Nanobody design against acylphosphatase

Target, acylphosphatase: MAAARRIGGGIAKELISVDFEVFGRVQGVFFRKYTKKKATELNLVGWVKNTDMNTVVGQVQGEKSNISTMKQWLKHTGSKRSHIDRCEFKNENKITSLTFASFDIVK

Starting nanobody, numbered sequentially along the chain: QVQLQESGGGLVQTGGSLRLSCKASGRIDDDYLMAWSRQAPGKQREFVASIFLSSGNTYYSGSVKGRFTVSRDNAKETVYLQMNDLKPEDSAVYYCAAQRFLRPLSPRGVKSYWGRGTQVTVSS

Here is the predicted structure of the unmutated complex.
């Protein structure tokens, strides 16, 4: 029986939680798909969802530098077919532990 | 519970102006995003403009940018849509909507409320 390995090495890392809302031509299934892909590549957890207001909202948590990279992607890149007009971030703060196990698309 | 009531719709000539109001009643606070959407006959409802009550930050669809202005009163009980340089394609039922993120944020913590709508008709 192997013990589960801990991730993150031995260095205390600052964990950040931030909420986001993306405005623009972000409808269609691919924006959420690429958000999940990017967050997963960056070892971030949370969720993403379409709203009735033609926006994409969610929450992302993880190591501070990876959060910064994710925020740049949400502001400027997005999926190939998207056009991002604006991205708002709210409730950005330090957290002591992750509250999600993965990054998931929510319908 | 939030209840929304739109007013200010009517008939206007091309190039004219109208100001819509959306009065919110019930529990509202600074965590709301207030928005205007519209639905023309035979078309899907589309986003027009929004404002965060806390910051006053606004966002506009491309079709109305530069012509429409969304704003709020000081008490944050009423949101306005100033519509200038109106065109026949702006004719629609205009809906006010409110979106709130409950704490702690989760997918189920995204709540939306809609008004009944007000008709705007722009004649040629």
């Amino acid at each position: 029986m192997a013990a589960a390995r801990r991730i993150g090495g031995g260095i205390a890392k600052e964990l950040i939680s931030v909420d986001f809302e993306v405005f623009g031509r972000v409808q269609g299934v691919f924006f959420r798909k690429y958000t999940k892909k990017k967050a997963t590549e960056l070892n971030l957890v949370g969720w993403v969802k379409n709203t009735d207001m033609n926006t994409v909202v969610g929450q992302v948590q993880g190591e501070k530098s990876n959060i910064s990279t994710m925020k740049q992607w949400l502001k400027h890149t997005g999926s190939k077919r998207s056009h991002i007009d604006r991205c708002e971030f709210k409730n950005e703060n330090k957290i002591t532990s992750l509250t999600f196990a993965s990054f998931d698309i929510v319908k | 519970q939030v209840q929304l009531q739109e007013s200010g719709g009517g008939l206007v000539q091309t190039g004219g102006s109208l100001r819509l109001s959306c009065k919110a009643s019930g529990r509202i606070d600074d965590d709301y995003l207030m928005a205007w959407s519209r639905q023309a006959p035979g078309k899907q409802r589309e986003f027009v403009a929004s404002i965060f009550l806390s910051s006053g930050n606004t966002y506009y669809s491309g079709s109305v940018k530069g012509r429409f202005t969304v704003s709020r009163d000081n008490a944050k009980e009423t949101v306005y849509l100033q519509m200038n340089d109106l065109k026949p394609e702006d004719s629609a039922v205009y809906y006010c909507a409110a979106q709130r993120f409950l704490r702690p944020l989760s997918p189920r913590g995204v709540k939306s409320y809609w008004g009944r709508g007000t008709q705007v008709t722009v004649s040629s």

All structures and binding outcomes here were computed, not measured.

1. The L105→P + S106→A + V110→N variant was examined, and predicted binding fell below that of the starting design. In the binder's CDR3, L105 had rested against target D19 and W47, while S106 and V110 had only grazed the target. The variant could not be placed reliably. Proline may have restricted the loop's shape, but its effect was not separated from the other changes.

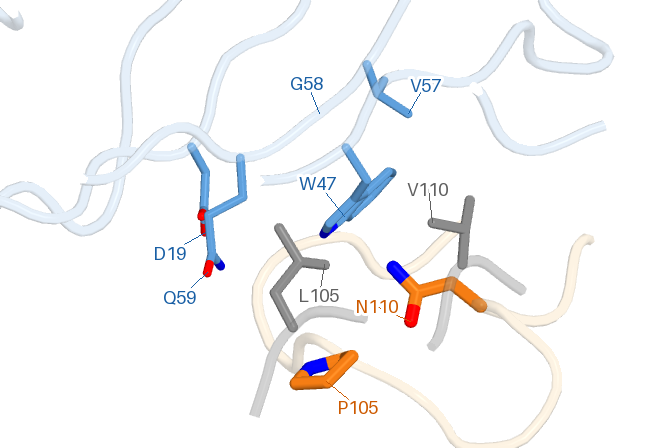
L105→P + V110→N laid onto the earlier pose near target D19, W47 and V57, with old side chains gray, new ones orange and target residues blue. The close-ups each come from a single predicted structure, whose polar contacts are dashed; the text counts only contacts that most of the models share.

2. The binder was modified through Q99→F, and its predicted affinity fell. Q99 in CDR3 had hydrogen-bonded to target E21 and lain against target T51 and M53. No dependable pose emerged with phenylalanine. Its ring cannot make that hydrogen bond, which suggested that a residue facing this acidic spot needs a polar end.

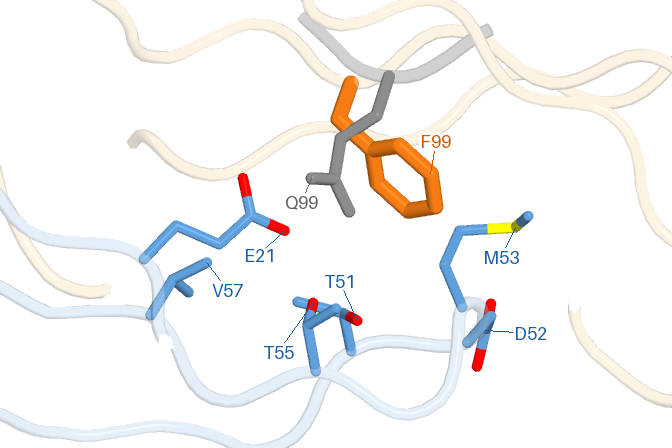
Q99→F beside target E21, T51 and M53.

3. With Q99→R + R103→S + L105→G, predicted binding got better, and this became the best design so far. R99 formed a salt bridge with target E21 and kept the packing on target T51 and M53. S103, like the arginine before it, hardly met the target, and G105 gave up the leucine's packing on target D19 and W47. Elsewhere, binder D31 gained a salt bridge to target K90, and binder F101 gained contact with target F20 and K90. The charge pair at position 99 was a plausible contributor, though no step isolated it.

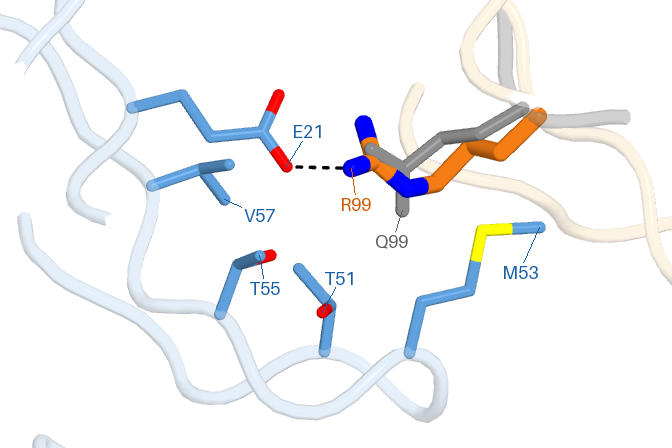
Q99→R beside target E21, T51 and M53.

4. Grafting Y59→S onto the best design so far loosened its modelled grip. Y59 in CDR2 had packed against target G24 and D85 and hydrogen-bonded to the latter. The serine variant's position on the target was uncertain. Serine keeps a hydroxyl but is much shorter, so the loss of bulk and reach was the likely cost.

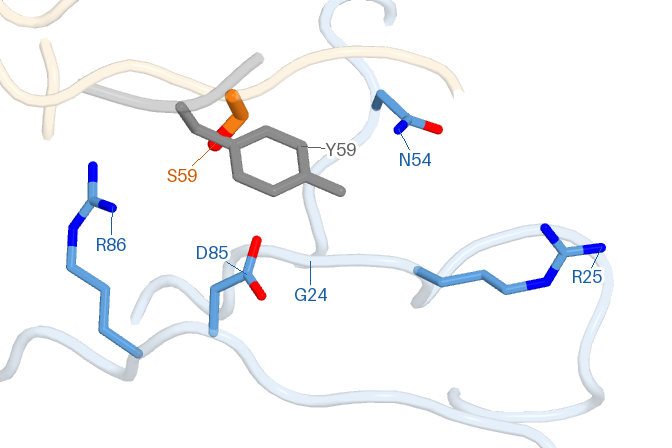
Y59→S beside target G24, D85 and R86.

5. When introduced into the binder, A97→E severely impaired predicted binding. A97, at the base of CDR3, had lightly touched target M53, and the variant yielded no trustworthy complex. Glutamate probably brought too much size and an unpaired charge into a tight space beside the nonpolar methionine, with acidic target D52 also nearby.

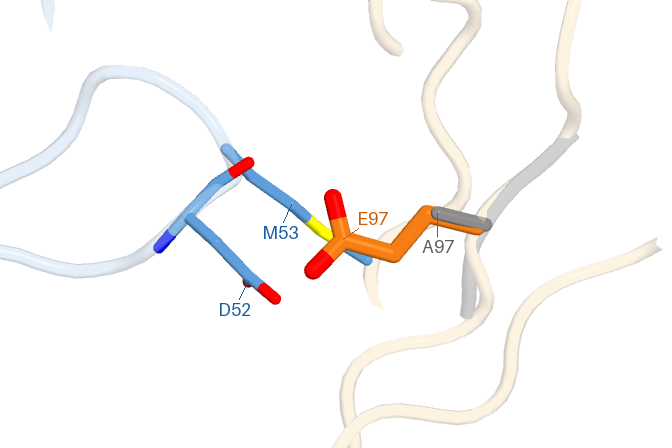
A97→E laid onto the earlier pose near target D52 and M53.

6. The A35→V + S50→N + V110→S variant was examined, and the result was a large loss in predicted binding. Binder A35 had sat against target M53, binder S50 had brushed target F23, and binder V110 had by now settled on target W47 and V57. No reliable pose was found. Crowding at the methionine or loss of nonpolar cover on the tryptophan could each have contributed.

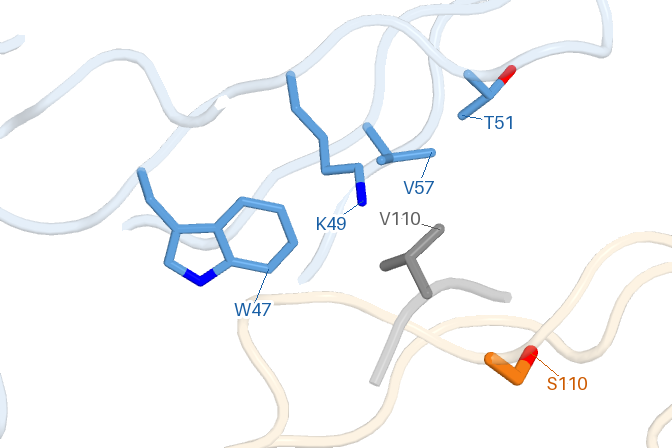
V110→S beside target W47, K49 and V57.

7. The binder was modified through S55→I + Y59→F + S112→Q, and its predicted affinity fell sharply. S55 in CDR2 had made no lasting contact, but binder Y59 and S112 had hydrogen-bonded to target D85 and D52, respectively. Phenylalanine lacks the tyrosine's hydroxyl, and glutamine may have been too long to replace serine. Without a credible pose, the loss could not be assigned to any one change.

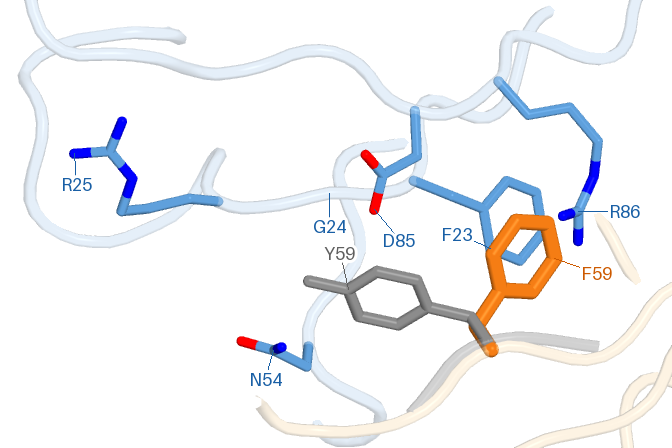
Y59→F laid onto the earlier pose near target F23, G24 and D85.

8. With R99→K + F101→N + S106→N, predicted binding got much worse. In CDR3, R99 had paired with target E21, F101 had covered target D19, F20, E21 and K90, and S106 had skimmed target W47. The new contacts could not be established. Lysine kept the charge but not arginine's broad hydrogen-bonding group, and asparagine at 101 removed a large nonpolar surface, so either might have mattered.

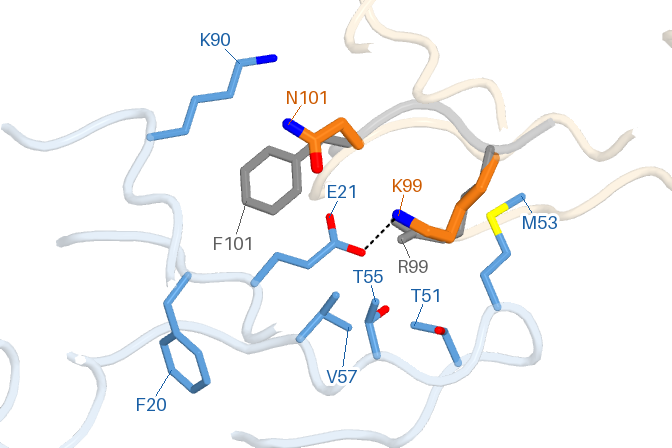
R99→K + F101→N beside target F20, E21, M53 and K90.

9. Grafting L33→V + A35→V + Y59→F onto the best design so far greatly loosened its predicted grip. In CDR1, L33 had packed on target F23 and M53, and A35 on the same methionine, while binder Y59 had bonded to target D85. The variant had no well-defined placement. Shortening one CDR1 side chain and enlarging the other may have spoiled the fit around target M53, although neither these changes nor Y59→F were tried alone.

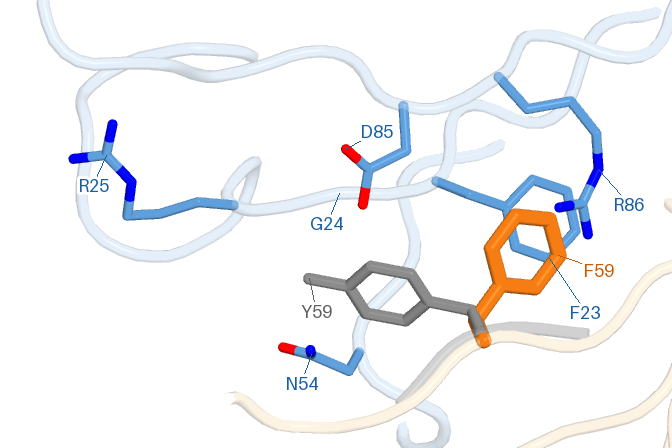
Y59→F laid onto the earlier pose near target G24, D85 and R86.

10. When introduced together, N57→E + R99→F + S112→R strongly impaired predicted binding. Each original residue had engaged an acidic partner: binder N57 with target E88, binder R99 with target E21, and binder S112 with target D52. No convincing complex was obtained. Glutamate at 57 would be expected to repel target E88, phenylalanine could not keep the salt bridge, and arginine, despite its suitable charge, may have been too large at 112.

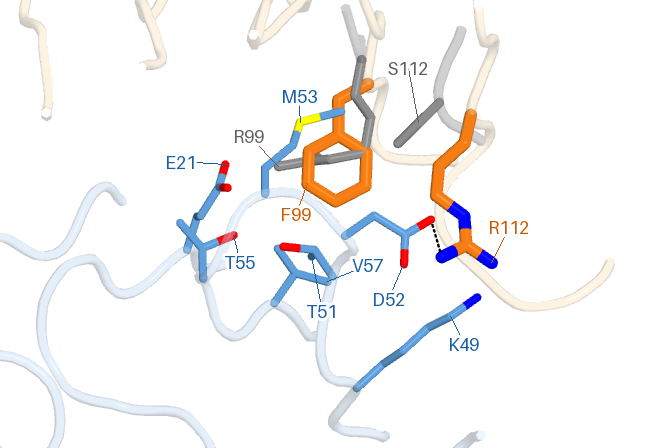
R99→F + S112→R beside target E21, D52 and M53.

11. The D31→N variant was examined, and its predicted binding was about level with the best design so far, so D31 stayed. The salt bridge from this CDR1 position to target K90 dwindled to a faint contact. Binder L102 gained a backbone hydrogen bond to target N91, while binder N57 lost its packing on target R86. Either the salt bridge was worth little, as is common for exposed charge pairs, or the new bond offset its loss.

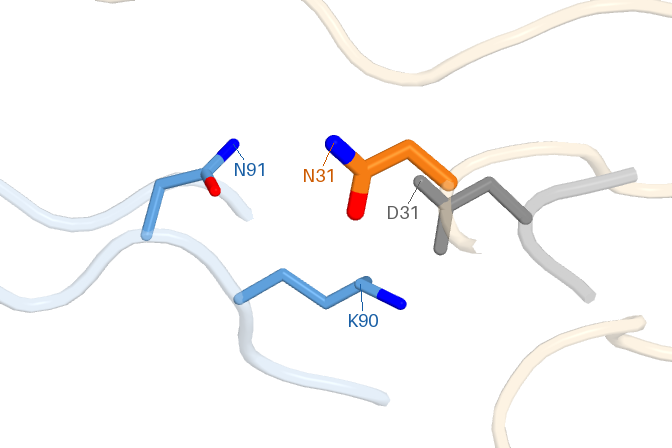
D31→N beside target K90 and N91.

12. The binder was modified through F52→I, and its predicted affinity rose, so the change was carried forward. F52 in CDR2 had leaned on target E88, whereas I52 reached both E88 and F23 of the target. The CDR3 contacts shifted too: binder F101 traded target F20 for E88, and binder L102 gained target D19 and F20. The smaller, branched side chain may have let the neighbouring loops sit more snugly on the target's strands.

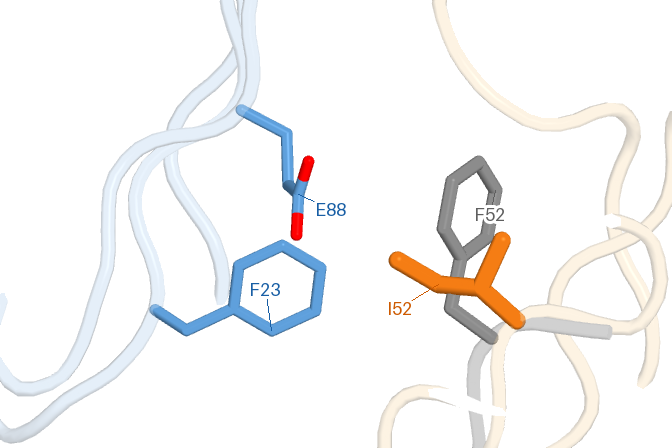
F52→I beside target F23 and E88.

13. With S103→Y, predicted binding stayed about where it was, and serine was retained. S103 in CDR3 had only glancing contact with target D19 and N91, and the tyrosine found no steady partner. The side chain probably pointed toward solvent, where an added ring had little to offer.

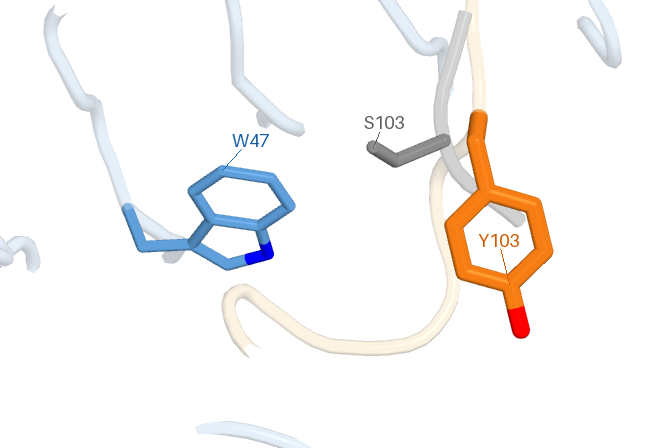
S103→Y shown with target W47.

14. Grafting F101→V onto the best design so far loosened its computed grip. Binder F101 had spread across target E21, F23 and E88, but valine only just reached target E21 and K90. This single change suggested that nonpolar character alone was not enough here, and that the ring's size was needed to span the strands.

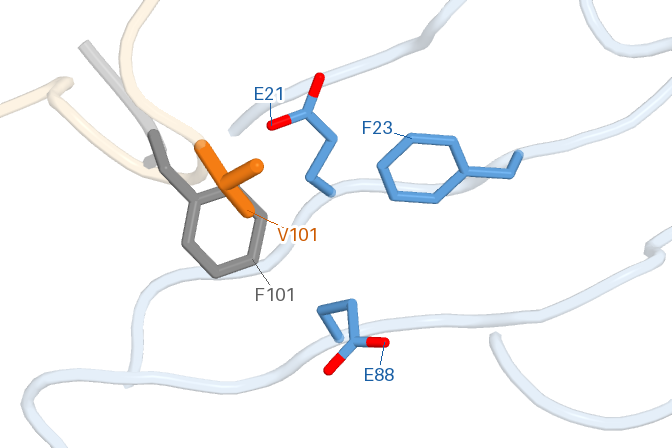
F101→V beside target E21, F23 and E88.

15. When introduced together, L33→F + I52→N + F101→K greatly impaired predicted binding. The original binder residues had all touched target F23, forming a nonpolar cluster drawn from CDR1, CDR2 and CDR3. The variant could not be positioned with confidence. A bulkier ring, a polar amide and a charge probably broke up that cluster, though their shares were unknown.

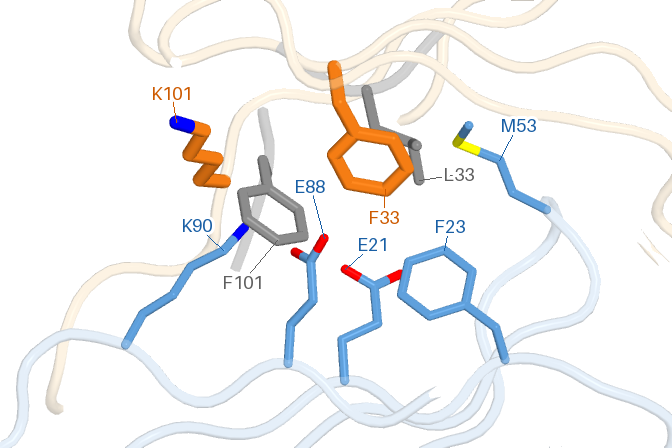
L33→F + F101→K beside target E21, F23, M53 and E88.

16. The L33→R + S50→D + A97→G variant was examined, and predicted binding dropped far below the best design so far. Binder R33 formed a salt bridge with target E21, and binder D50 formed one with target R86. However, R33 lost the leucine's contact with target M53 and lay close to the like charge of target R86. Binder G97 still barely reached the methionine, which binder W114 now touched, while binder F47 and N57 lost their packing on target N54 and R86. The new salt bridges apparently could not repay the repulsion, disturbed packing and cost of burying charges.

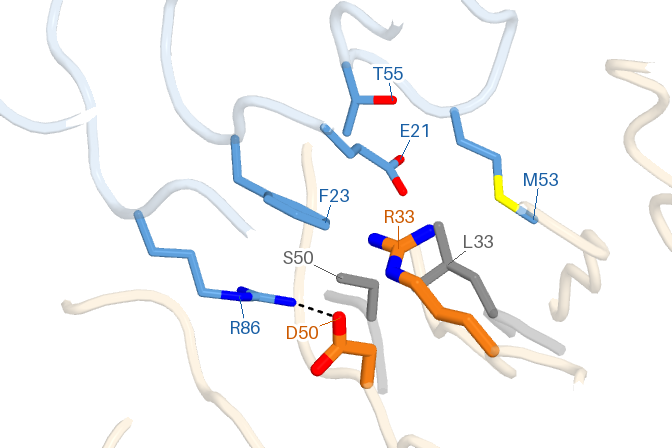
L33→R + S50→D beside target E21, F23, M53 and R86.

17. The binder was modified through L102→W + S103→Y + S112→N, and its predicted affinity fell steeply. Binder L102 had nestled among target D19, F20, E21, F89 and K90, and binder S112 had hydrogen-bonded to target D52. The variant's pose was unresolved. Since S103→Y alone had been about neutral, an oversized tryptophan at 102 or a disrupted bond at 112 was the likelier cause.

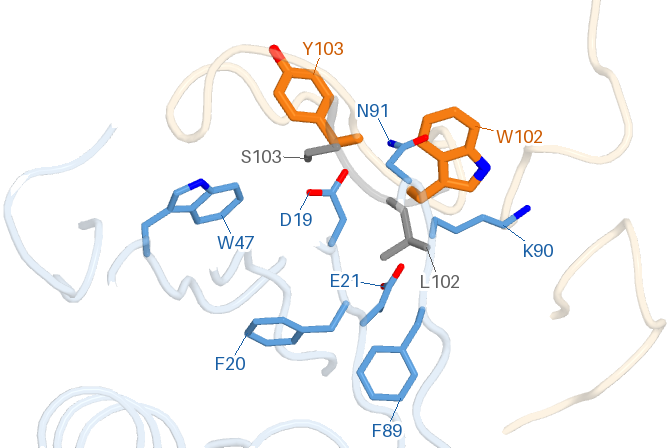
L102→W + S103→Y beside target D19, F20, E21 and K90.

18. With Y59→I + S106→L + P107→A, predicted binding got much better, and the changes were kept. Binder I59 stayed on target F23 and exchanged target D85 for R86. Binder L106 packed on target V57, where serine had merely grazed target W47. Binder A107 lost target V106 but held target W47 and made a backbone hydrogen bond to target K49. In the binder's framework, R45 bonded to the backbone of target D52, G62 made a backbone bond to target D85, and F47 moved from target N54 to F23. Binder N57 and F101 lost packing on target R86 and E21, respectively. Added nonpolar contact and a reseated binder may explain the gain, but no single change could be credited.

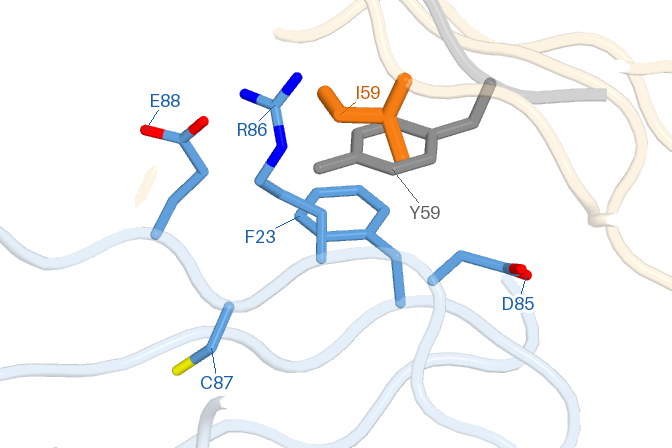
Y59→I beside target F23, D85 and R86.

The best design overall came from step 18 and carried F52→I + Y59→I + Q99→R + R103→S + L105→G + S106→L + P107→A. It was predicted to bind far better than the start, with a confidently modelled interface.

Final sequence: QVQLQESGGGLVQTGGSLRLSCKASGRIDDDYLMAWSRQAPGKQREFVASIILSSGNTIYSGSVKGRFTVSRDNAKETVYLQMNDLKPEDSAVYYCAARRFLSPGLARGVKSYWGRGTQVTVSS

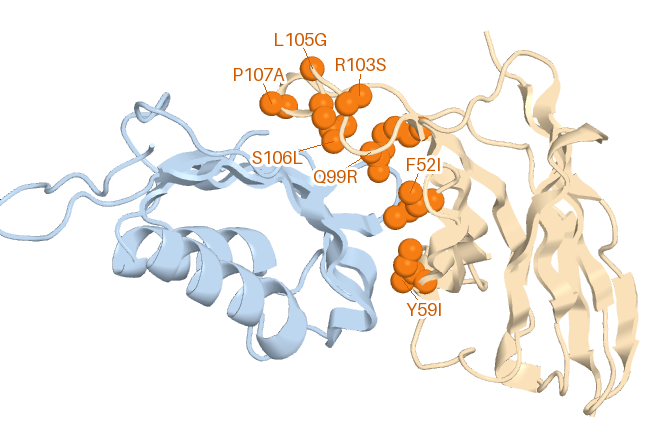
The whole final complex, with the target pale blue, the binder pale orange and side chains that differ from the start as orange spheres.

The predictions favored a binder that covers the target's exposed nonpolar residues with closely fitting side chains. Target F23 was met by binder L33, F47 and I59, and target M53 by binder L33, W114 and the small A97. Binder L106 and A107 covered target V57 and W47. Across the strands bearing target D19, E21, E88 and K90, the favored binder residues were isoleucine over phenylalanine at 52, a large ring at 101 and leucine at 102.

They also favored polar partners for the target's acidic groups: arginine at binder 99 for target E21, serine at 112 for target D52, and asparagine at 57 for target E88. Much of the support for these came from combined changes, so each preference remained tentative. Binder positions 31 and 103 tolerated the single changes tried.

The predictions disfavored shrinking binder 59 to serine or 101 to valine, placing phenylalanine at 99, and putting glutamate at 97. Combinations that brought charge or extra bulk around target F23 and M53 also fared poorly, even when they formed new salt bridges.